Researcher: The target is a gamma-glutamylcyclotransferase AIG2-like domain-containing protein from Mucilaginibacter.

Target sequence: MEYLFVYGTLLKHFNHKARQPVEEHLQFISNATVKGALYDLGNYPGYVEKEPGEVKGEIYLISEIDKVFEVLDVYEGLFNDDPEYIRNKIAVQLPGGEEIESWIYTFRQQLRPEHKRIIDGDYIAYVNKG

Starting nanobody: QVQLVESGGRLVQTGGSLRLSCAASGDISSISVMGWFRQAPGKEREFVAAIAMLLGVTYYADSVAGRFTISRDNAKNTVALQMNSLKPEDTAIYYCAAGVLRGPRLGRIYWGQGTQVTVSS

Predicted complex (target, then binder):
């Protein structure tokens, strides 16, 4: 079983065009959280694993992993010379306390002063206030 | 490990058409996406078009949308770029690119040597 955790522009709320080709291969399981920090990178967020905090998002079951990632990896910058994200696995906390291992896109460049922390780790709430 | 060979670049007149081709060889089983970039003299390399090799999803830069069409032949691990309604600003070296998924990092990009497209006014 392979899972994907999303926390930003790929959240169902945004109905982003990049998600549409793979929608049939993503089955919503639950809202969920991951430990770490969330930053505003200038119109999209970035997750940073090794900082204290909590990030809210959605966890999906993946039925066709290679098909899903060949689309999403392009959206997340596969053709950039210095990609902003990597794809890795992390523990995701479900409602009720259960943890599940999931894929996530993690920001891996150096944070800059203009990158502002999203304190609540809630990108939908952040964008709605902004 | 992955070698890309472009072909088809030449001189054409404004309004003309041209078809570029790119063949991949070597360790091709891990290629997830193929596409085209271009670089005009004195400018940065810019994205042109890409295609996901399993689902066939296509991506185009705004500057070429509606004029260029990317297609694939998975049996031969090739992609083609059909370029219609060419303009002088399309003049550039066109590079084939292939994206490879590698463990937890987003892909390594392999680049071809490029093929020159010149559009005369």
């Amino acid at each position: 079983m392979e899972y994907l955790f999303v926390y930003g522009t790929l959240l169902k709320h945004f109905n982003h065009k990049a998600r549409q080709p793979v929608e049939e291969h993503l089955q919503f399981i639950s809202n969920a959280t991951v430990k770490g920090a969330l930053y505003d990178l200038g119109n999209y967020p970035g997750y940073v694993e090794k900082e204290p905090g909590e990030v809210k998002g959605e966890i999906y079951l993946i039925s066709e992993i290679d098909k899903v990632f060949e689309v999403l990896d392009v959206y997340e910058g596969l053709f950039n010379d210095d990609p902003e994200y990597i794809r890795n696995k992390i523990a995701v906390q479900l409602p009720g306390g259960e943890e599940i291992e999931s894929w996530i896109y993690t920001f891996r460049q150096q944070l800059r002063p203009e990158h502002k922390r999203i304190i609540d780790g809630d990108y939908i709430a952040y964008v709605n206030k902004g | 490990q992955v070698q890309l060979v472009e072909s088809g670049g030449r001189l054409v007149q404004t309004g003309g058409s041209l078809r570029l081709s790119c063949a991949a060889s070597g360790d091709i089983s891990s290629i997830s996406v193929m596409g085209w970039f271009r670089q005009a003299p004195g400018k940065e390399r810019e994205f042109v078009a890409a295609i996901a090799m399993l689902l066939g999803v296509t991506y185009y830069a705004d500057s070429v949308a509606g004029r260029f069409t990317i297609s694939r032949d998975n049996a031969k691990n090739t992609v083609a770029l059909q370029m219609n309604s060419l303009k002088p600003e399309d003049t550039a070296i066109y590079y084939c690119a292939a994206g490879v998924l590698r463990g937890p990092r987003l892909g390594r990009i392999y680049w071809g040597q490029g093929t020159q497209v010149t559009v005369s006014s």

Modeller: All the structures and binding outcomes here are computed, not measured.

Researcher: Numbering each chain sequentially, what does Gly99Lys in the nanobody's CDR3 do?

Modeller: It is predicted to stabilize the complex greatly, and becomes the current lead. Gly99 only grazes target Phe79, whereas lysine lies against Leu78 and Phe79 and hydrogen-bonds to the Leu78 backbone. Binder Phe47 also gains contact with Phe79, and binder Ile109 with Asn80. The long side chain probably fills space that glycine leaves empty beside this hydrophobic loop.

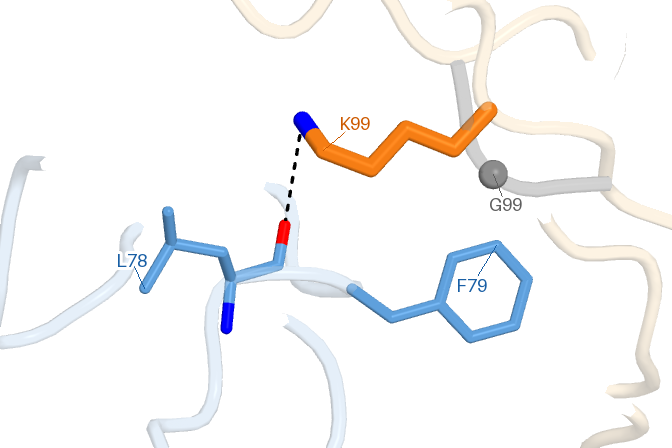
Gly99Lys beside target Leu78 and Phe79, with the old residue in gray, the new one in orange and the target's residues in blue. In every panel, a dashed line is a polar contact in that particular model; the text goes by what most predictions agree on, which may be fewer bonds.

Researcher: And Lys99Tyr, at the same position?

Modeller: This mutant is superior by the score and takes over as the current lead. Tyrosine gives up the bond to the Leu78 backbone but keeps the packing against target Leu78 and Phe79, and it both touches and hydrogen-bonds to Asp73. A ring tipped with a hydroxyl seems well suited to a hydrophobic patch with an acid at its edge.

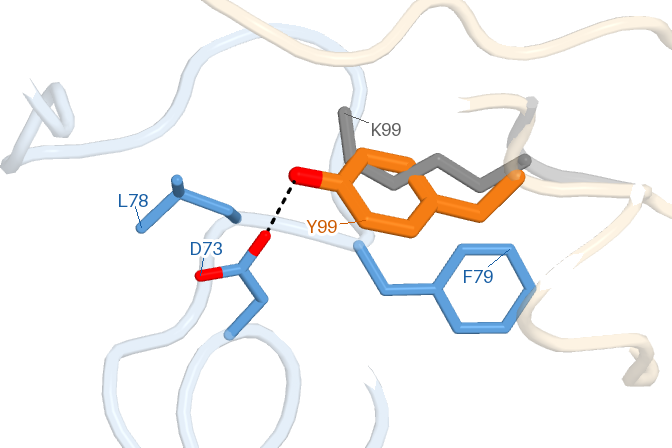
Lys99Tyr with target Asp73, Leu78 and Phe79.

Researcher: What about Met53Asn/Leu106Tyr?

Modeller: The score is essentially unchanged, so neither is kept. Binder residue 53, in CDR2, bonds to target Glu70 through its backbone, which asparagine does just as methionine does. In CDR3, Leu106 rests against target Ile86, while tyrosine only brushes Arg87, with no apparent net cost.

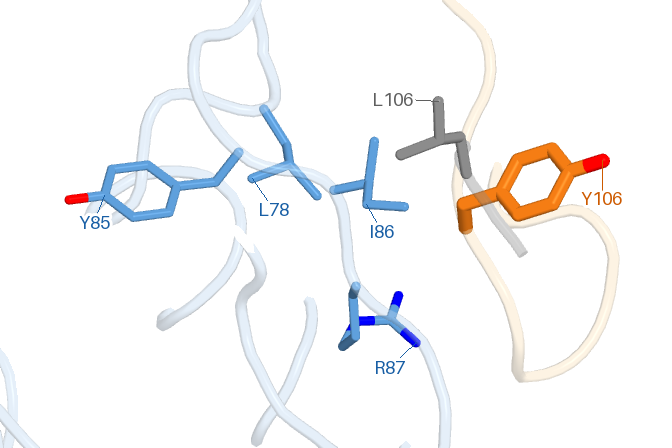
Leu106Tyr near target Ile86 and Arg87.

Researcher: How does Met34Tyr/Arg105Glu fare?

Modeller: It is predicted to stabilize the complex, and both substitutions enter the current lead. Residue 34, in CDR1, hardly reaches target Phe79 before or after. In CDR3, Arg105 makes only glancing contact with target Arg87, whereas Glu105 forms a backbone hydrogen bond to it. Binder Leu101 gains packing against Glu70, and binder Phe47 loses its contact with Phe79. Removing a positive charge near Arg87 may help the loop settle, but the two substitutions arrive together, so neither can claim the gain.

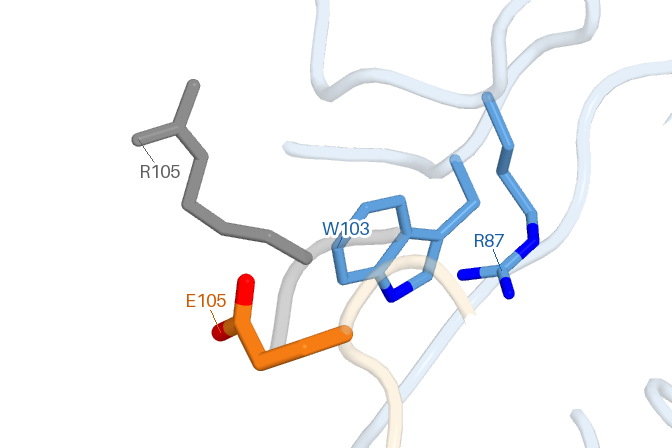
Arg105Glu near target Arg87 and Trp103, with the old binder laid onto the new pose.

Researcher: What happens with Leu106Arg?

Modeller: It is level with the current lead by the score and is not adopted. Leu106 now lies against target Arg87. Arginine hydrogen-bonds to that residue's backbone and packs against target Trp103, but it also brings two positive charges close together. The gains and the repulsion may cancel.

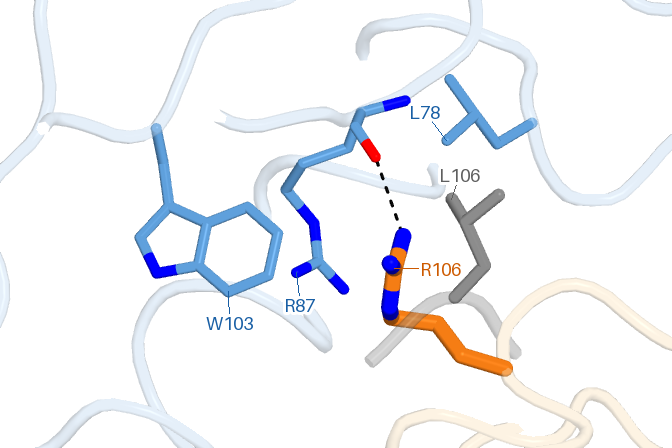
Leu106Arg with target Arg87 and Trp103.

Researcher: And Met53Ile/Ile109Arg?

Modeller: That mutant is far inferior by the score. Ile53 retains the backbone bond to target Glu70. In CDR3, Ile109 packs against target Phe79 and Asn80, and arginine trades this for contact with Asp81 and hydrogen bonds to the backbones of Asn80 and Asp81. Binder Phe47 also meets Phe79, and binder Arg102 meets Asp66. Losing isoleucine's hydrophobic cover on Phe79 could be costly, though a branched side chain at 53 may contribute too.

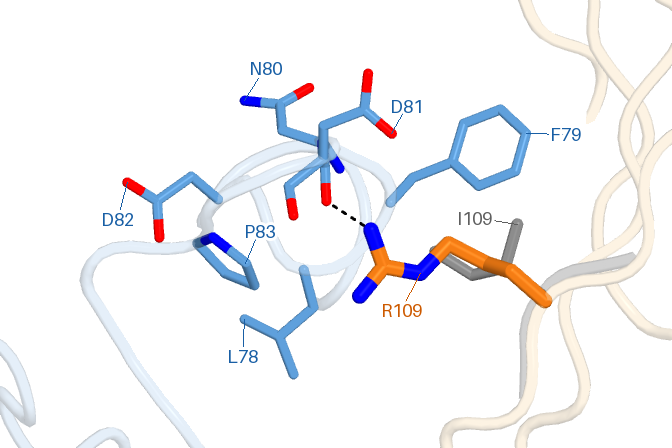
Ile109Arg beside the target loop containing Phe79, Asn80 and Asp81.

Researcher: What does Leu106Arg/Ile109Arg give?

Modeller: The prediction is that it destabilizes the complex. Arg106 again touches target Trp103 and sits near the like charge of Arg87. Arg109 bonds to the Asn80 backbone but loses isoleucine's packing. Binder Tyr99 also loses its bond to Asp73, although binder Tyr59 and Leu101 pick up contacts with Val71 and Asp73, respectively. Since Leu106Arg alone is neutral, Ile109Arg is the likelier cause.

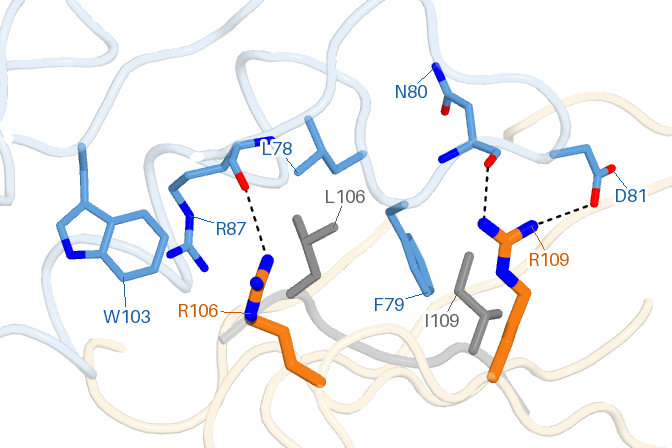
Leu106Arg/Ile109Arg with target Phe79, Asn80, Arg87 and Trp103.

Researcher: How about Met53Arg/Glu105Arg?

Modeller: By the score it is inferior to the current lead. Arg53 makes the same backbone bond to target Glu70 as methionine. Arg105 loses the bond to target Arg87 and finds no lasting partner, and binder Leu101 comes away from Glu70. That fits the idea that arginine at 105 unsettles CDR3, though the change at 53 cannot be excluded.

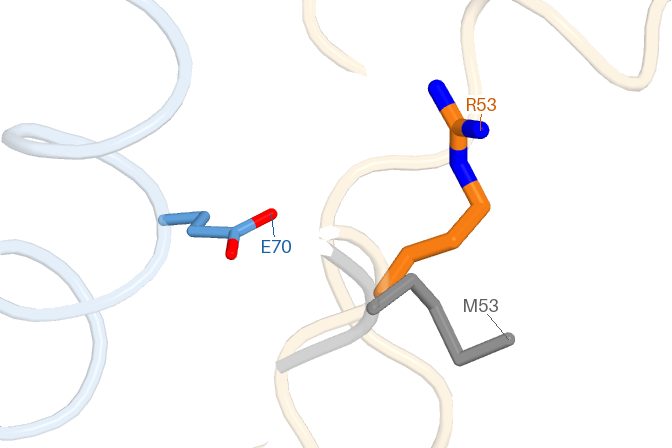
Met53Arg with target Glu70.

Researcher: What about Leu55Lys in CDR2?

Modeller: It is predicted to destabilize the complex severely. Leu55 nestles against Lys67 and Val71 on a target helix while its backbone bonds to Glu70. The mutant has no reliable binding pose, so its contacts cannot be read. Plausibly, lysine is a poor replacement because it puts a positive charge next to Lys67 in a spot that suits a hydrophobic side chain.

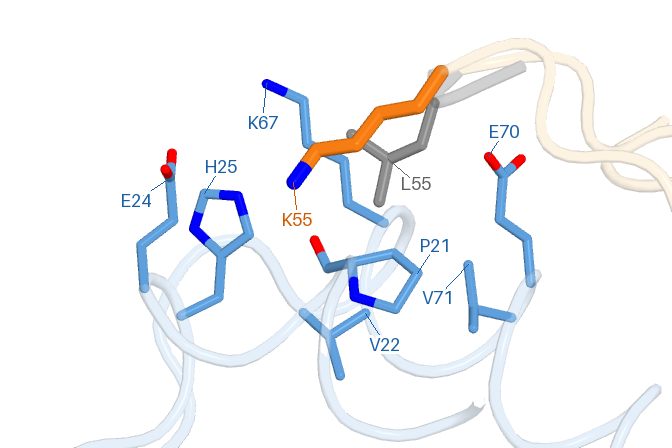
Leu55Lys near target Lys67, Glu70 and Val71, with the mutant laid onto the earlier design's pose.

Researcher: And Tyr99Gly/Glu105Arg?

Modeller: This mutant is inferior by the score. Both positions return to their starting residues. Glycine gives up tyrosine's hold on target Asp73 and Leu78 and scarcely touches Phe79, while Arg105 again loses the bond to Arg87. Binder Val33 leaves Glu70, binder Leu101 shifts from Phe69 and Glu70 to Asp73, and binder Arg102 reaches Asp66. The result agrees with the earlier gains, without showing how much each reversal costs.

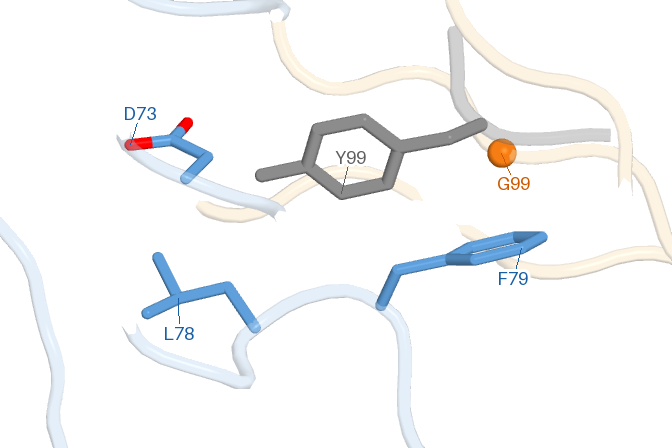
Tyr99Gly with target Asp73, Leu78 and Phe79.

Researcher: What does Glu105Tyr do?

Modeller: It leaves the predicted stability about the same, so Glu105 stays. Tyrosine preserves the backbone hydrogen bond to target Arg87. This suggests that the position does not need a negative charge.

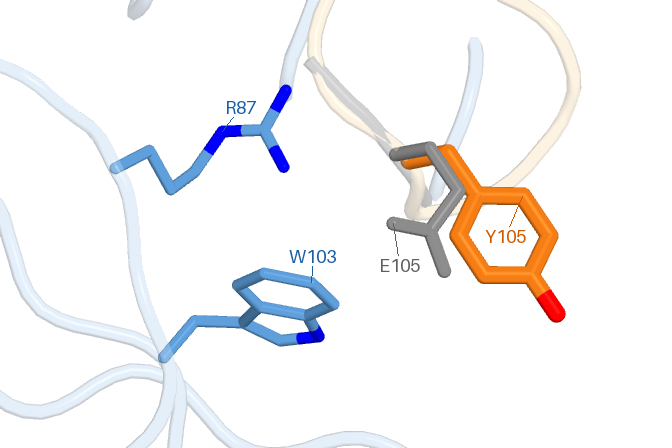
Glu105Tyr near target Arg87 and Trp103.

Researcher: How does Ala52Arg/Pro104Gln compare?

Modeller: It is far inferior by the score. In the current lead, Ala52 of CDR2 sits against target Glu70, while Pro104 of CDR3 packs against target Ile65 and Trp103 and makes a backbone bond to Arg87. The mutant cannot be placed on the target with confidence. Arginine may be too bulky at 52 despite the nearby acid, or the loop may need proline's rigidity and packing. Either or both could be responsible.

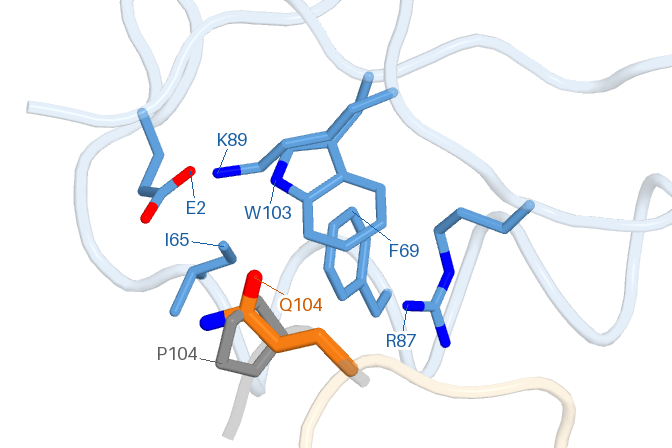
Pro104Gln near target Ile65, Arg87 and Trp103.

Researcher: And Ala52Thr by itself?

Modeller: The score hardly moves, and alanine is retained. Threonine keeps the contact with target Glu70, adds a hydrogen bond to it and reaches Val71. There seems to be room for a slightly larger residue, but the extra contacts bring no predicted benefit, perhaps because the hydroxyl must shed water to make its bond.

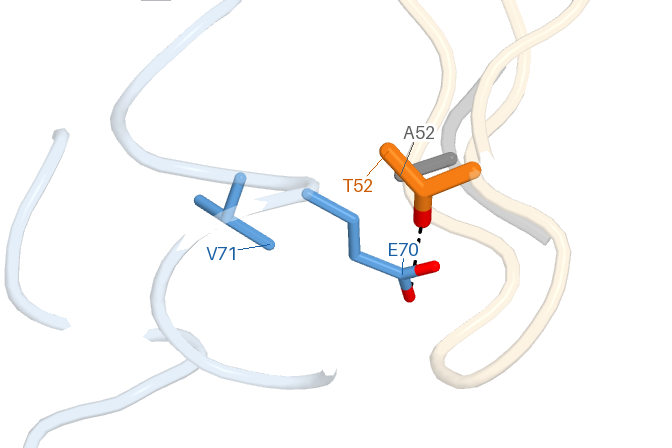
Ala52Thr with target Glu70 and Val71.

Researcher: What about Glu105Gln?

Modeller: It ties with the current lead by the score and is not carried forward. Glutamine removes the charge while keeping the backbone bond to target Arg87. Glutamate, tyrosine and glutamine all support that bond, and of the residues tried here only arginine does not.

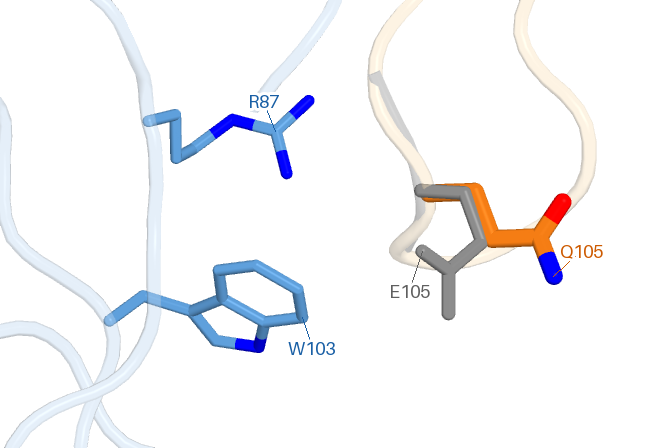
Glu105Gln near target Arg87 and Trp103.

Researcher: What happens with Ala97Lys/Leu101Tyr, both in CDR3?

Modeller: The pair is predicted to destabilize the complex greatly. Lys97 keeps alanine's contact with target Phe79, and adds a bond to its backbone and a salt bridge to Asp81. Tyr101 leaves leucine's place against Phe69 and Glu70, bonding instead to Asp66 and, through its backbone, to Arg87. Binder Phe47 gains contact with Phe79, but binder Ile109 loses both Phe79 and Asn80. The new polar bonds apparently fail to repay the lost packing, though the blame cannot be assigned to one substitution.

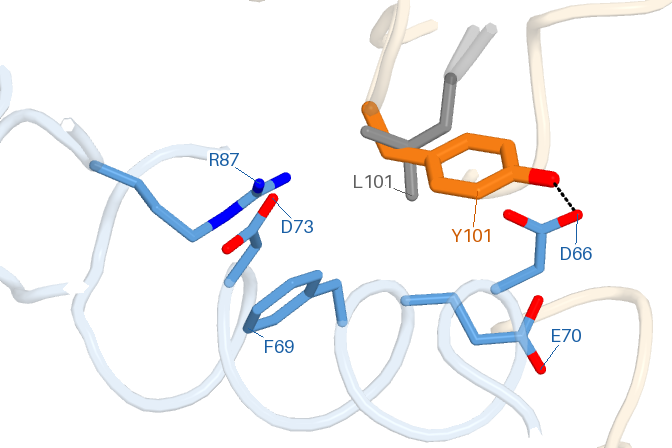
Leu101Tyr with target Asp66, Phe69, Glu70 and Arg87.

Researcher: Which design is best overall?

Modeller: The one carrying Met34Tyr/Gly99Tyr/Arg105Glu. It is far superior to the starting nanobody by the score, and its interface is predicted with confidence.

Final sequence: QVQLVESGGRLVQTGGSLRLSCAASGDISSISVYGWFRQAPGKEREFVAAIAMLLGVTYYADSVAGRFTISRDNAKNTVALQMNSLKPEDTAIYYCAAYVLRGPELGRIYWGQGTQVTVSS

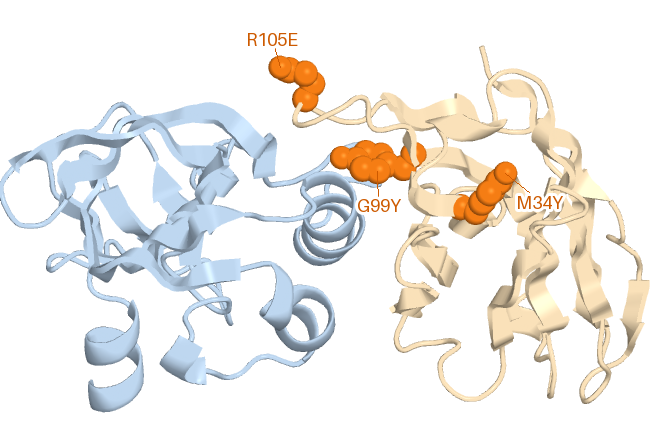
The whole final complex, with the target in pale blue, the binder in pale orange and the side chains that differ from the start as orange spheres.

Researcher: So what does this target want from a binder?

Modeller: The predictions favor hydrophobic cover around target Phe79, supplied by binder Val33, Phe37, Ala50, Ala97, Tyr99 and Ile109. Position 99 gives the clearest gains, with a large side chain, and tyrosine, which also bonds to Asp73, is the best of those tried. Nearby, framework Arg45 and Trp111 engage target Asp81.

Along the target helix, they favor backbone bonds from binder residues 53 to 55 to Glu70, with a small residue at 52 and leucine at 55. Binder Leu54, Val57, Tyr59 and Leu101 add packing. At target Arg87, the backbones of binder Pro104 and residue 105 make the bonds, and the side chains at 105 and 106 have some latitude.

The predictions argue against lysine at 55 and, less directly, arginine at 105 or 109. Bulky or charged replacements at 52, 97, 101 and 104 also deserve caution, though they appear only in pairs. Above all, they favor keeping hydrophobic packing over exchanging it for extra hydrogen bonds or salt bridges.